A binder for this site on DNA distortion polypeptide 3, from Gammaproteobacteria, has to cover exposed hydrophobic side chains while accommodating both acids and lysines around them. Burying the greasy part can pay, but burying a polar group without a partner has a cost.

Target sequence: MKYLVKEFINEKYSKAVNILKDNLKEHYHVFYGVRLSEILFPTSEYGTDAFFKEFELINSVILPLVIFDFIDRKPIMVIGFEEVPGIDSLIDSGMEVVFLDGLSDLLLVEKLMPLFD

Starting binder, a 90-residue minibinder: MNEEKKEQVARVIENLLRQAEKKLRKSKNVPRTAAIQKRKAERHLRSIAEERGFSEDFLDELAAELLEEIDAIKRYYSDHRGDGGGRRLR

A model of the two together, with the target as the first chain:
């Protein structure tokens, strides 16, 4: 046996995905574990040292929850229960970043209300 | 259990009921929609309450009350099917 299946997501985040999935408007979708380089791209000129340094930085980061708008096909919000890695890059790009203390906050926080049915 | 936790759970329950009502208001199959909404609402209540450390007995009581309220909403929309919508719930 060459490979083992690992536990990808903890219980709290799995419950959070379920709550969001059941309450988000039809065109919003939540993903867990998206690499930051999947949603951000350096503005430095391709092929320069600056570009590769910036890309390696964002390619080393895995995000918790990301809400995508499937009409615009873009991410619109990153949500975490702990410090979100890469937060400076996310804010610089204009991304909304939400820190929540617990699962109840998913249904109570004002920033999420416009995204729910 | 302190008053802050009770207030947060009450607000969660209000949101769960509001969401169930929205689905039932738009439903073409009220009994099926109500069954789905009861399962979803109870699952979410239990997930949130387990994080807060509520006893199983208190959680069972909250869940029973939640499901009874969803059944009341179900009955309202069963009685008013075909009239274009219910505005009697606040």
């Amino acid at each position: 046996m060459k490979y083992l299946v690992k536990e990808f997501i903890n219980e709290k985040y799995s419950k959070a995905v379920n709550i969001l999935k059941d309450n988000l408007k039809e065109h919003y979708h939540v993903f867990y574990g998206v690499r930051l380089s999947e949603i951000l791209f350096p503005t430095s000129e391709y092929g320069t040292d600056a570009f590769f340094k910036e890309f390696e930085l964002i390619n080393s980061v895995i995000l918790p929850l990301v809400i995508f708008d499937f009409i615009d096909r873009k991410p619109i919000m990153v949500i975490g229960f702990e410090e979100v890695p890469g937060i400076d890059s996310l804010i610089d790009s204009g991304m909304e970043v939400v820190f929540l203390d617990g699962l109840s906050d998913l249904l109570l926080v004002e920033k999420l209300m416009p995204l729910f049915d | 259990m302190n008053e802050e936790k009770k207030e947060q759970v009450a607000r969660v329950i209000e949101n769960l009921l509001r969401q169930a009502e929205k689905k039932l208001r738009k439903s073409k199959n009220v009994p099926r929609t109500a069954a789905i909404q009861k399962r979803k609402a109870e699952r979410h209540l239990r997930s949130i309450a387990e994080e807060r450390g509520f006893s199983e007995d208190f959680l069972d009581e909250l869940a029973a009350e939640l499901l009874e309220e969803i059944d009341a909403i179900k009955r309202y929309y069963s009685d008013h099917r075909g009239d274009g919508g219910g505005r009697r719930l606040r």

The binder's first helix lies against target Leu107 and Leu108 and reaches the C-terminal Asp117. Its second helix runs past target Asp22, Ile19, Lys15 and Lys12. Every structure and effect here is computed, and none rests on a binding measurement. Mutations are always in the binder, and each trial is compared with the baseline, the best design so far.

## Trial 1: positions 19, 22 and 23

The first variant is p.Gln19Met/p.Lys22Ile/p.Lys23Ile, all in helix 1. Gln19 grazes target Asn23, Lys22 rests against target Asp117 and hydrogen-bonds to its backbone, and Lys23 forms a salt bridge with that aspartate.

The predicted call: binding is down, and the baseline stays. The model cannot place this variant reliably. Removing both positive charges beside an acidic chain end is a plausible cause, though no mutation is isolated.

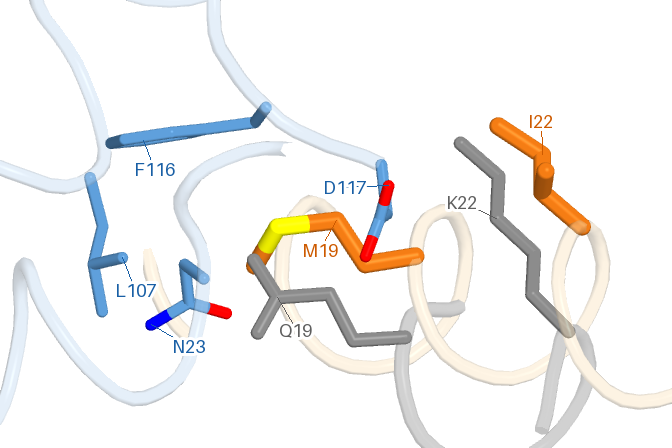
Binder p.Gln19Met and p.Lys22Ile near target Asn23, Leu107, Phe116 and Asp117, with old side chains gray, new ones orange and target residues blue. Only one of the repeated predictions is pictured each time, with dashes for its possible hydrogen bonds; the text goes by what most predictions agree on, which may be fewer bonds.

## Trial 2: position 15

In p.Asn15Val, the outgoing helix 1 asparagine hydrogen-bonds to the backbone of target Leu107.

By the model's reckoning, this variant is a far stronger binder, and it becomes the baseline. Val15 only brushes target Leu107 and Leu108, so the contacts hardly explain the size of the gain. Perhaps a nonpolar group beside these leucines is cheaper to bury than an amide.

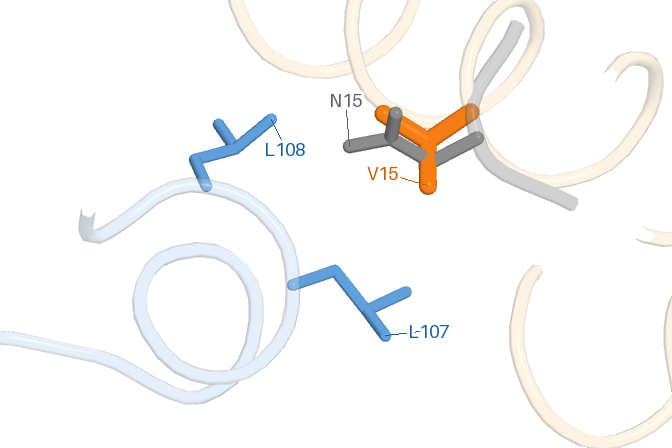
Binder p.Asn15Val beside target Leu107 and Leu108.

## Trial 3: positions 12, 15 and 43

Next is p.Val12Ile/p.Val15Ala/p.Arg43His. Val12 sits against target Ser104 and Leu108, Val15 lightly touches both target leucines, and Arg43 in helix 2 pairs with target Asp22.

For this binder, the combination is predicted to hinder binding, so it is dropped. Ile12 keeps Ser104 but loses Leu108, Ala15 contacts Leu107, and His43 has no lasting partner, although binder Lys40 gains a salt bridge to Asp22. Poorer coverage of Leu108 may matter, but the effects are entangled.

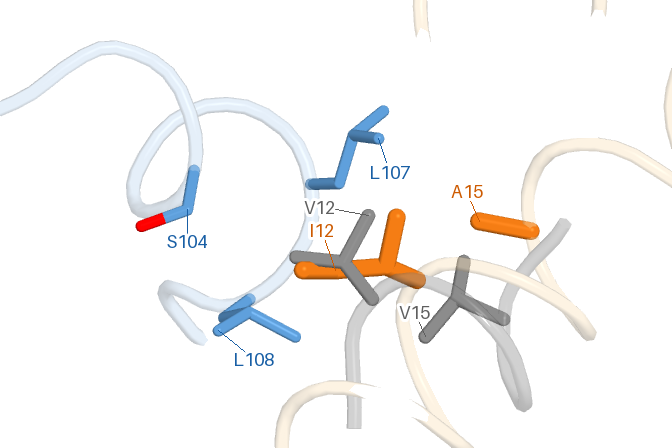
Binder p.Val12Ile and p.Val15Ala with target Ser104, Leu107 and Leu108.

## Trial 4: positions 22, 43 and 51

This trial combines p.Lys22Arg/p.Arg43Phe/p.Glu51Lys. Lys22 bonds to the backbone of target Asp117, and Arg43 pairs with target Asp22. Glu51, in helix 2, forms a salt bridge with target Lys12, lies against Gly102 and Leu103, and hydrogen-bonds to the Leu103 backbone.

Predicted binding verdict: greatly worsened, and the baseline stands. No trustworthy bound arrangement emerges. Giving up the ion pairs at 43 and 51 together could be responsible.

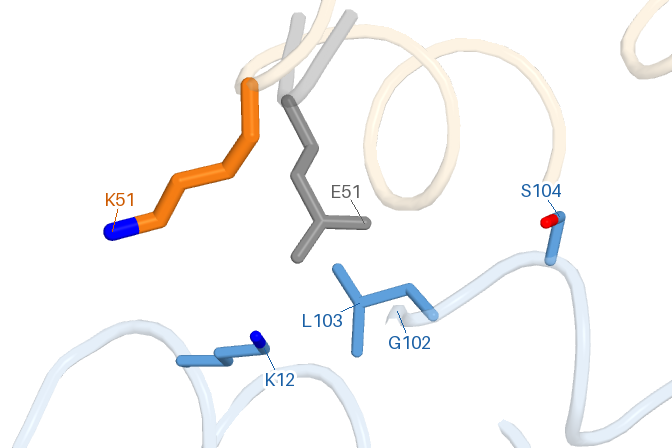
Binder p.Glu51Lys, laid onto the earlier design's pose, near target Lys12, Gly102, Leu103 and Ser104.

## Trial 5: position 44

The mutation p.His44Asn replaces a helix 2 histidine that contacts target Ile19 and Asp22 and hydrogen-bonds to the latter.

According to the structural model, it greatly increases binding, and it is carried forward. Asn44 keeps the Ile19 contact and the Asp22 bond while adding a hydrogen bond to target Asn23. A compact amide, able to both donate and accept, seems to fit this polar spot better than the ring. Binder Glu50 also no longer sits close to the like-charged target Glu11.

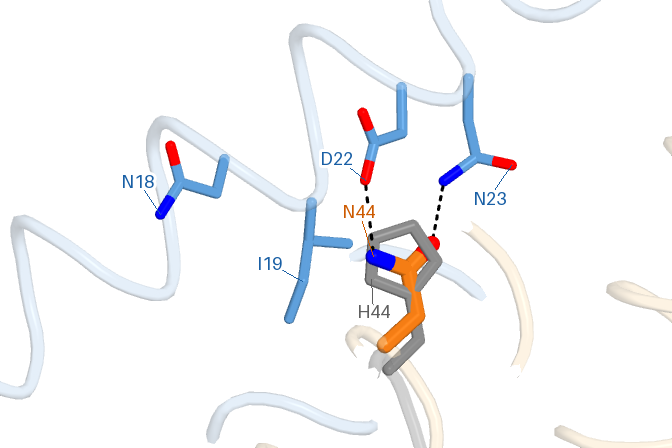
Binder p.His44Asn among target Asn18, Ile19, Asp22 and Asn23.

## Trial 6: position 51

Now p.Glu51Lys is tested alone, replacing the glutamate that engages target Lys12, Gly102 and Leu103.

The computed call: binding is down, so Glu51 stays. Lys51 finds a salt bridge with target Glu11 but loses the original contacts. Binder Ile48 gains target Leu107, yet Asn44 leaves target Ile19, Arg52 loses its bond to target Ser104, and Glu50 approaches Glu11 again. One ion pair apparently cannot substitute for a carboxylate that serves both a lysine and the backbone.

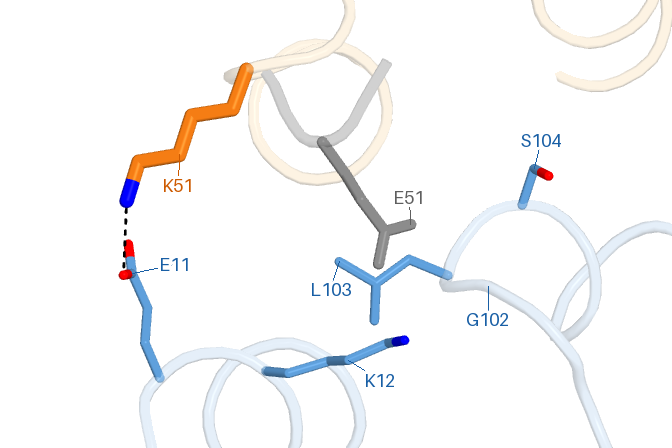
Binder p.Glu51Lys with target Glu11, Lys12, Gly102, Leu103 and Ser104.

## Trial 7: position 19

With p.Gln19Val, helix 1 changes a glutamine that currently hydrogen-bonds to the backbone of target Asn23.

As modelled, the variant is about as good a binder as the baseline, and it is not adopted. Val19 makes only a glancing contact with Asn23, suggesting that the hydrogen bond offers little net benefit.

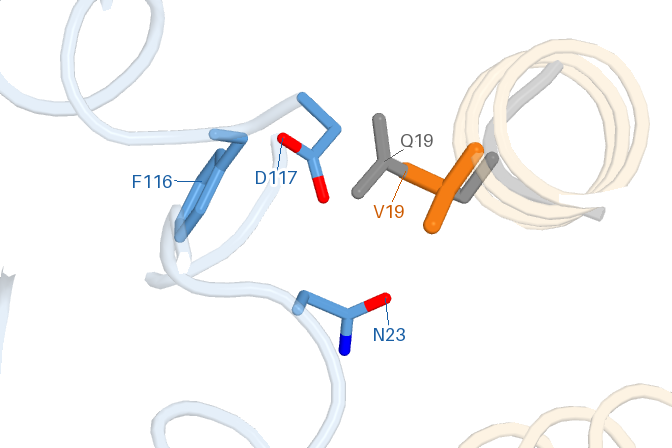
Binder p.Gln19Val near target Asn23, Phe116 and Asp117.

## Trial 8: position 26

The mutation p.Lys26Arg alters a helix 1 lysine with no persistent target contact.

For this binder, the change is predicted to be binding-neutral, and Lys26 remains. Arg26 just reaches target Asp117, so the position is probably too peripheral for this swap to matter.

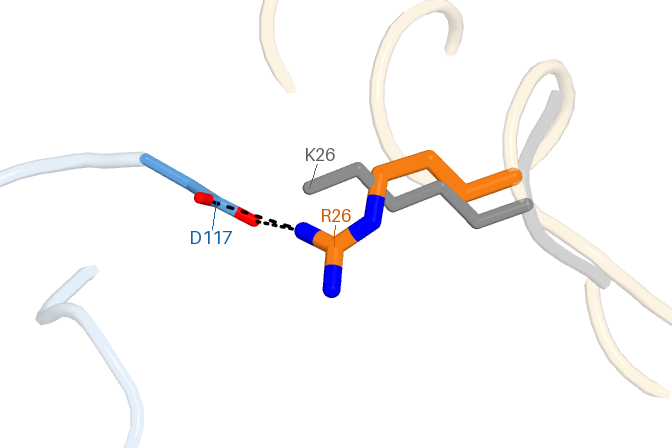
Binder p.Lys26Arg near target Asp117.

## Trial 9: positions 8, 23 and 47

Here the variant is p.Gln8Thr/p.Lys23Arg/p.Ser47Asp. In helix 1, Gln8 skims target Ser104 and Leu108, and Lys23 pairs with target Asp117. In helix 2, Ser47 lies against target Lys15.

Modelled binding verdict: improved, and all three enter the baseline. Thr8 keeps the same faint contacts, Arg23 hydrogen-bonds to the backbone of target Asp22, and Asp47 stays against Lys15. Arginine's extra donors and an acid beside a lysine are both plausible contributors, but neither can be credited alone.

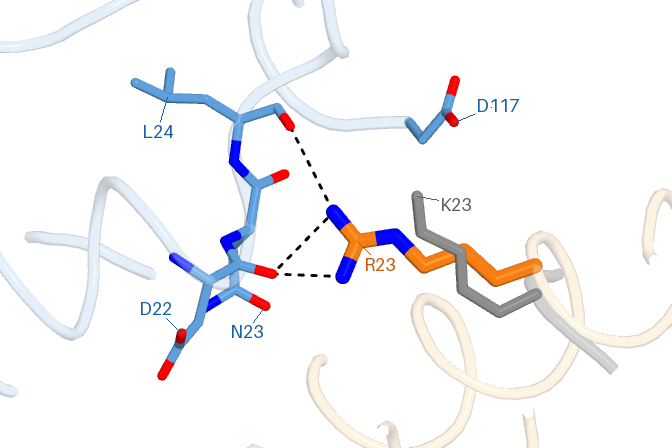
Binder p.Lys23Arg with target Asp22, Asn23, Leu24 and Asp117.

## Trial 10: position 40

In p.Lys40Arg, the original helix 2 lysine rests on target Asp22.

According to the structural model, binding is essentially unaffected, so Lys40 stays. Arg40 keeps the contact and adds a salt bridge. Binder Arg43 and Asn44 already engage Asp22, which may leave little to gain from another partner.

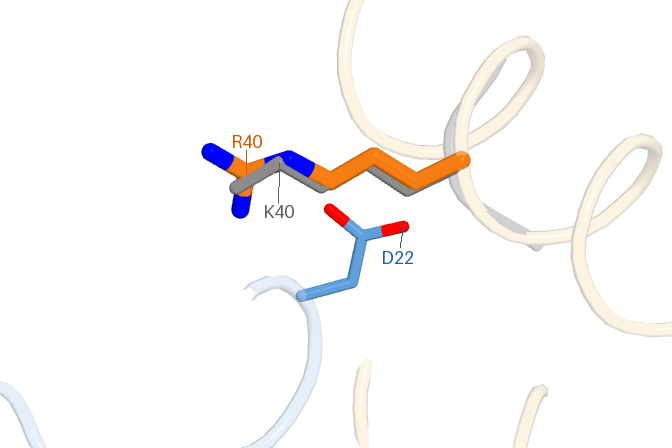
Binder p.Lys40Arg beside target Asp22.

## Trial 11: position 22

This time p.Lys22Arg comes alone. Lys22 contacts target Asp117 and hydrogen-bonds to its backbone.

The predicted call: binding is flat, and the baseline is unchanged. Arg22 reproduces both interactions, and binder Gln19 now touches Asp117 too. Either long cation seems to serve, making this mutation an unlikely culprit in trial 4.

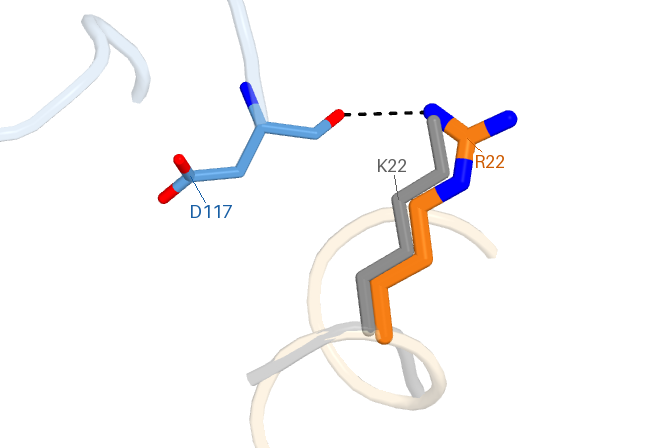
Binder p.Lys22Arg beside target Asp117.

## Trial 12: position 19

The mutation p.Gln19Val returns, on a baseline that now includes the trial 9 changes. Gln19 still bonds to the backbone of target Asn23.

By the model's reckoning, the variant is a stronger binder, and it becomes the baseline. Val19 settles against target Asp117, while binder Arg43 gains contact with target Asn18. The same swap was neutral in trial 7, so its value appears to depend on context, possibly on Arg23 one helical turn away.

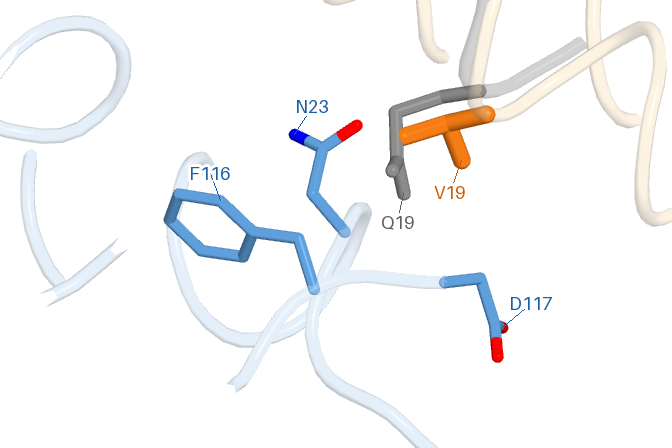
Binder p.Gln19Val with target Asn23, Phe116 and Asp117.

## Trial 13: position 23

Next comes p.Arg23Tyr. In the current baseline, Arg23 hydrogen-bonds to the backbones of target Asp22 and Leu24, and lies against target Asp117 in a salt bridge.

For this binder, tyrosine is expected to hinder binding, so Arg23 stays. Tyr23 merely grazes target Leu24 and Glu26, and binder Val19 shifts from Asp117 to target Asn23. A neutral ring presumably cannot replace a cation that addresses both a carboxylate and backbone carbonyls.

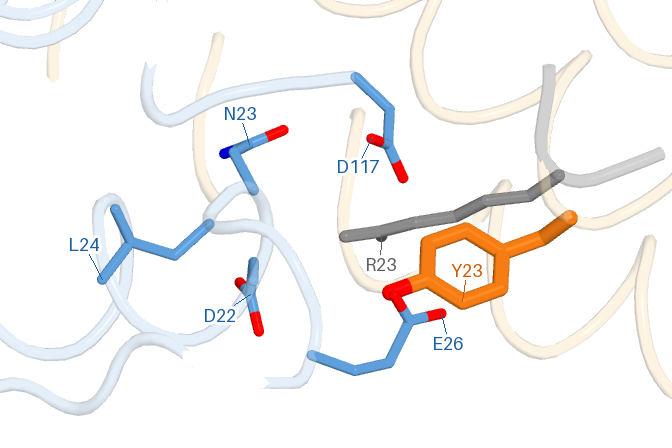
Binder p.Arg23Tyr near target Asp22, Asn23, Leu24, Glu26 and Asp117.

## Trial 14: position 43

The single mutation p.Arg43His replaces an arginine that contacts target Asn18 and pairs with target Asp22.

Computed binding verdict: steady, and Arg43 is retained. His43 loses the salt bridge and scarcely reaches Asn18, so that ion pair looks dispensable here. This points toward the valine replacements as the trouble in trial 3, though the background differed.

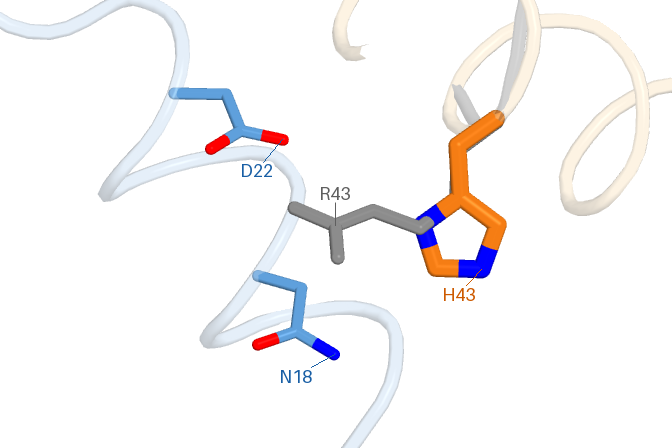
Binder p.Arg43His near target Asn18 and Asp22.

## Trial 15: position 48

In p.Ile48His, the outgoing helix 2 isoleucine nestles against target Ile19, Leu103 and Ser104.

According to the structural model, this decreases binding, and Ile48 stays. His48 touches Ser104 and bonds to its backbone but abandons Ile19 and Leu103. Helix 1 contacts also rearrange, with binder Val12 leaving Ser104 and Val15 leaving target Leu107. The hydrogen bond probably fails to repay the lost hydrophobic contact.

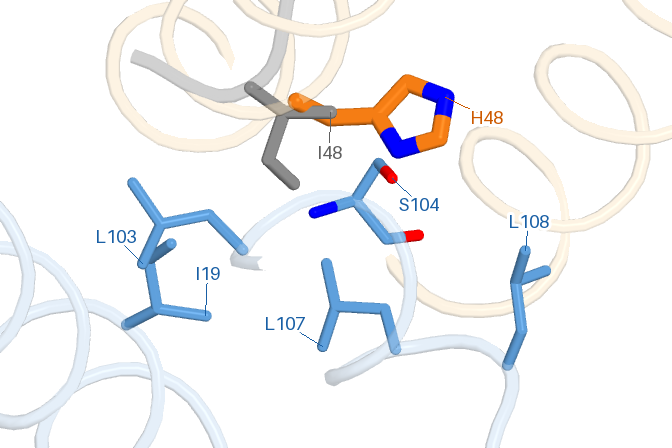
Binder p.Ile48His among target Ile19, Leu103, Ser104, Leu107 and Leu108.

## Trial 16: positions 22, 40 and 48

The variant is p.Lys22Val/p.Lys40Leu/p.Ile48Leu. Lys22 lies against target Asp117, Lys40 against target Asp22, and Ile48 against target Ile19, Leu103 and Ser104.

The predicted call: binding is sharply down, and the baseline holds. The model finds no dependable placement. Removing cations beside both aspartates may be the cause, or leucine may fit poorly at 48, and this trial cannot separate them.

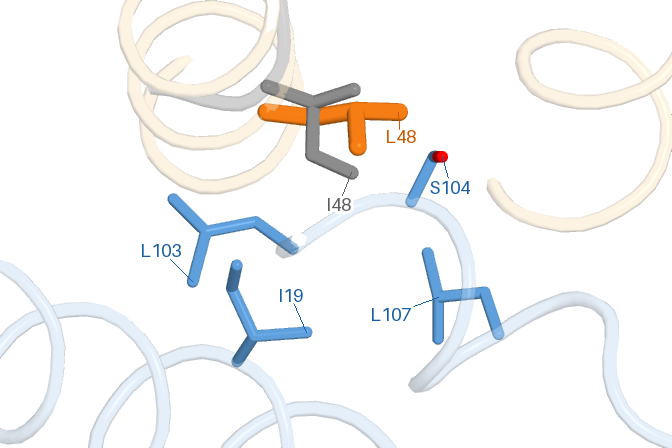
Binder p.Ile48Leu, laid onto the earlier design's pose, near target Ile19, Leu103, Ser104 and Leu107.

## The resulting design

The best design comes from trial 12 and carries p.Gln8Thr/p.Asn15Val/p.Gln19Val/p.Lys23Arg/p.His44Asn/p.Ser47Asp. It is predicted to bind far better than the start, with a confidently modelled interface.

Final sequence: MNEEKKETVARVIEVLLRVAEKRLRKSKNVPRTAAIQKRKAERNLRDIAEERGFSEDFLDELAAELLEEIDAIKRYYSDHRGDGGGRRLR

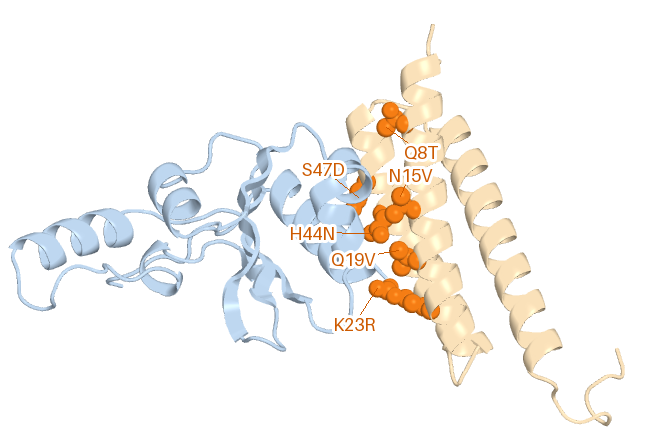
The whole final complex, with the target pale blue, the binder pale orange and side chains that differ from the start as orange spheres.

## What this target wants

The predictions favor aliphatic side chains over the hydrophobic patch. Binder Val12, Val15 and Leu16 cover target Leu107 and Leu108, while Ile48 meets target Ile19 and Leu103. Valine at 15 and asparagine at 44, the latter bonding to target Asp22 and Asn23, bring the largest computed gains. Valine at 19 helps only in the later background.

Around that patch, the models favor complementary charge. Binder Arg23 engages target Asp117 and nearby backbone, with lysine or arginine at 22. Binder Glu51 serves target Lys12 and the Leu103 backbone, and Asp47 and Glu50 pair with target Lys15, although neither is tested alone.

The predictions argue against reversing the charge at 51, tyrosine at 23, histidine at 48, and replacing several interface lysines with hydrophobic residues at once. Arginine at 26 or 40 brings no predicted benefit, so an additional contact is not enough reason to keep a mutation.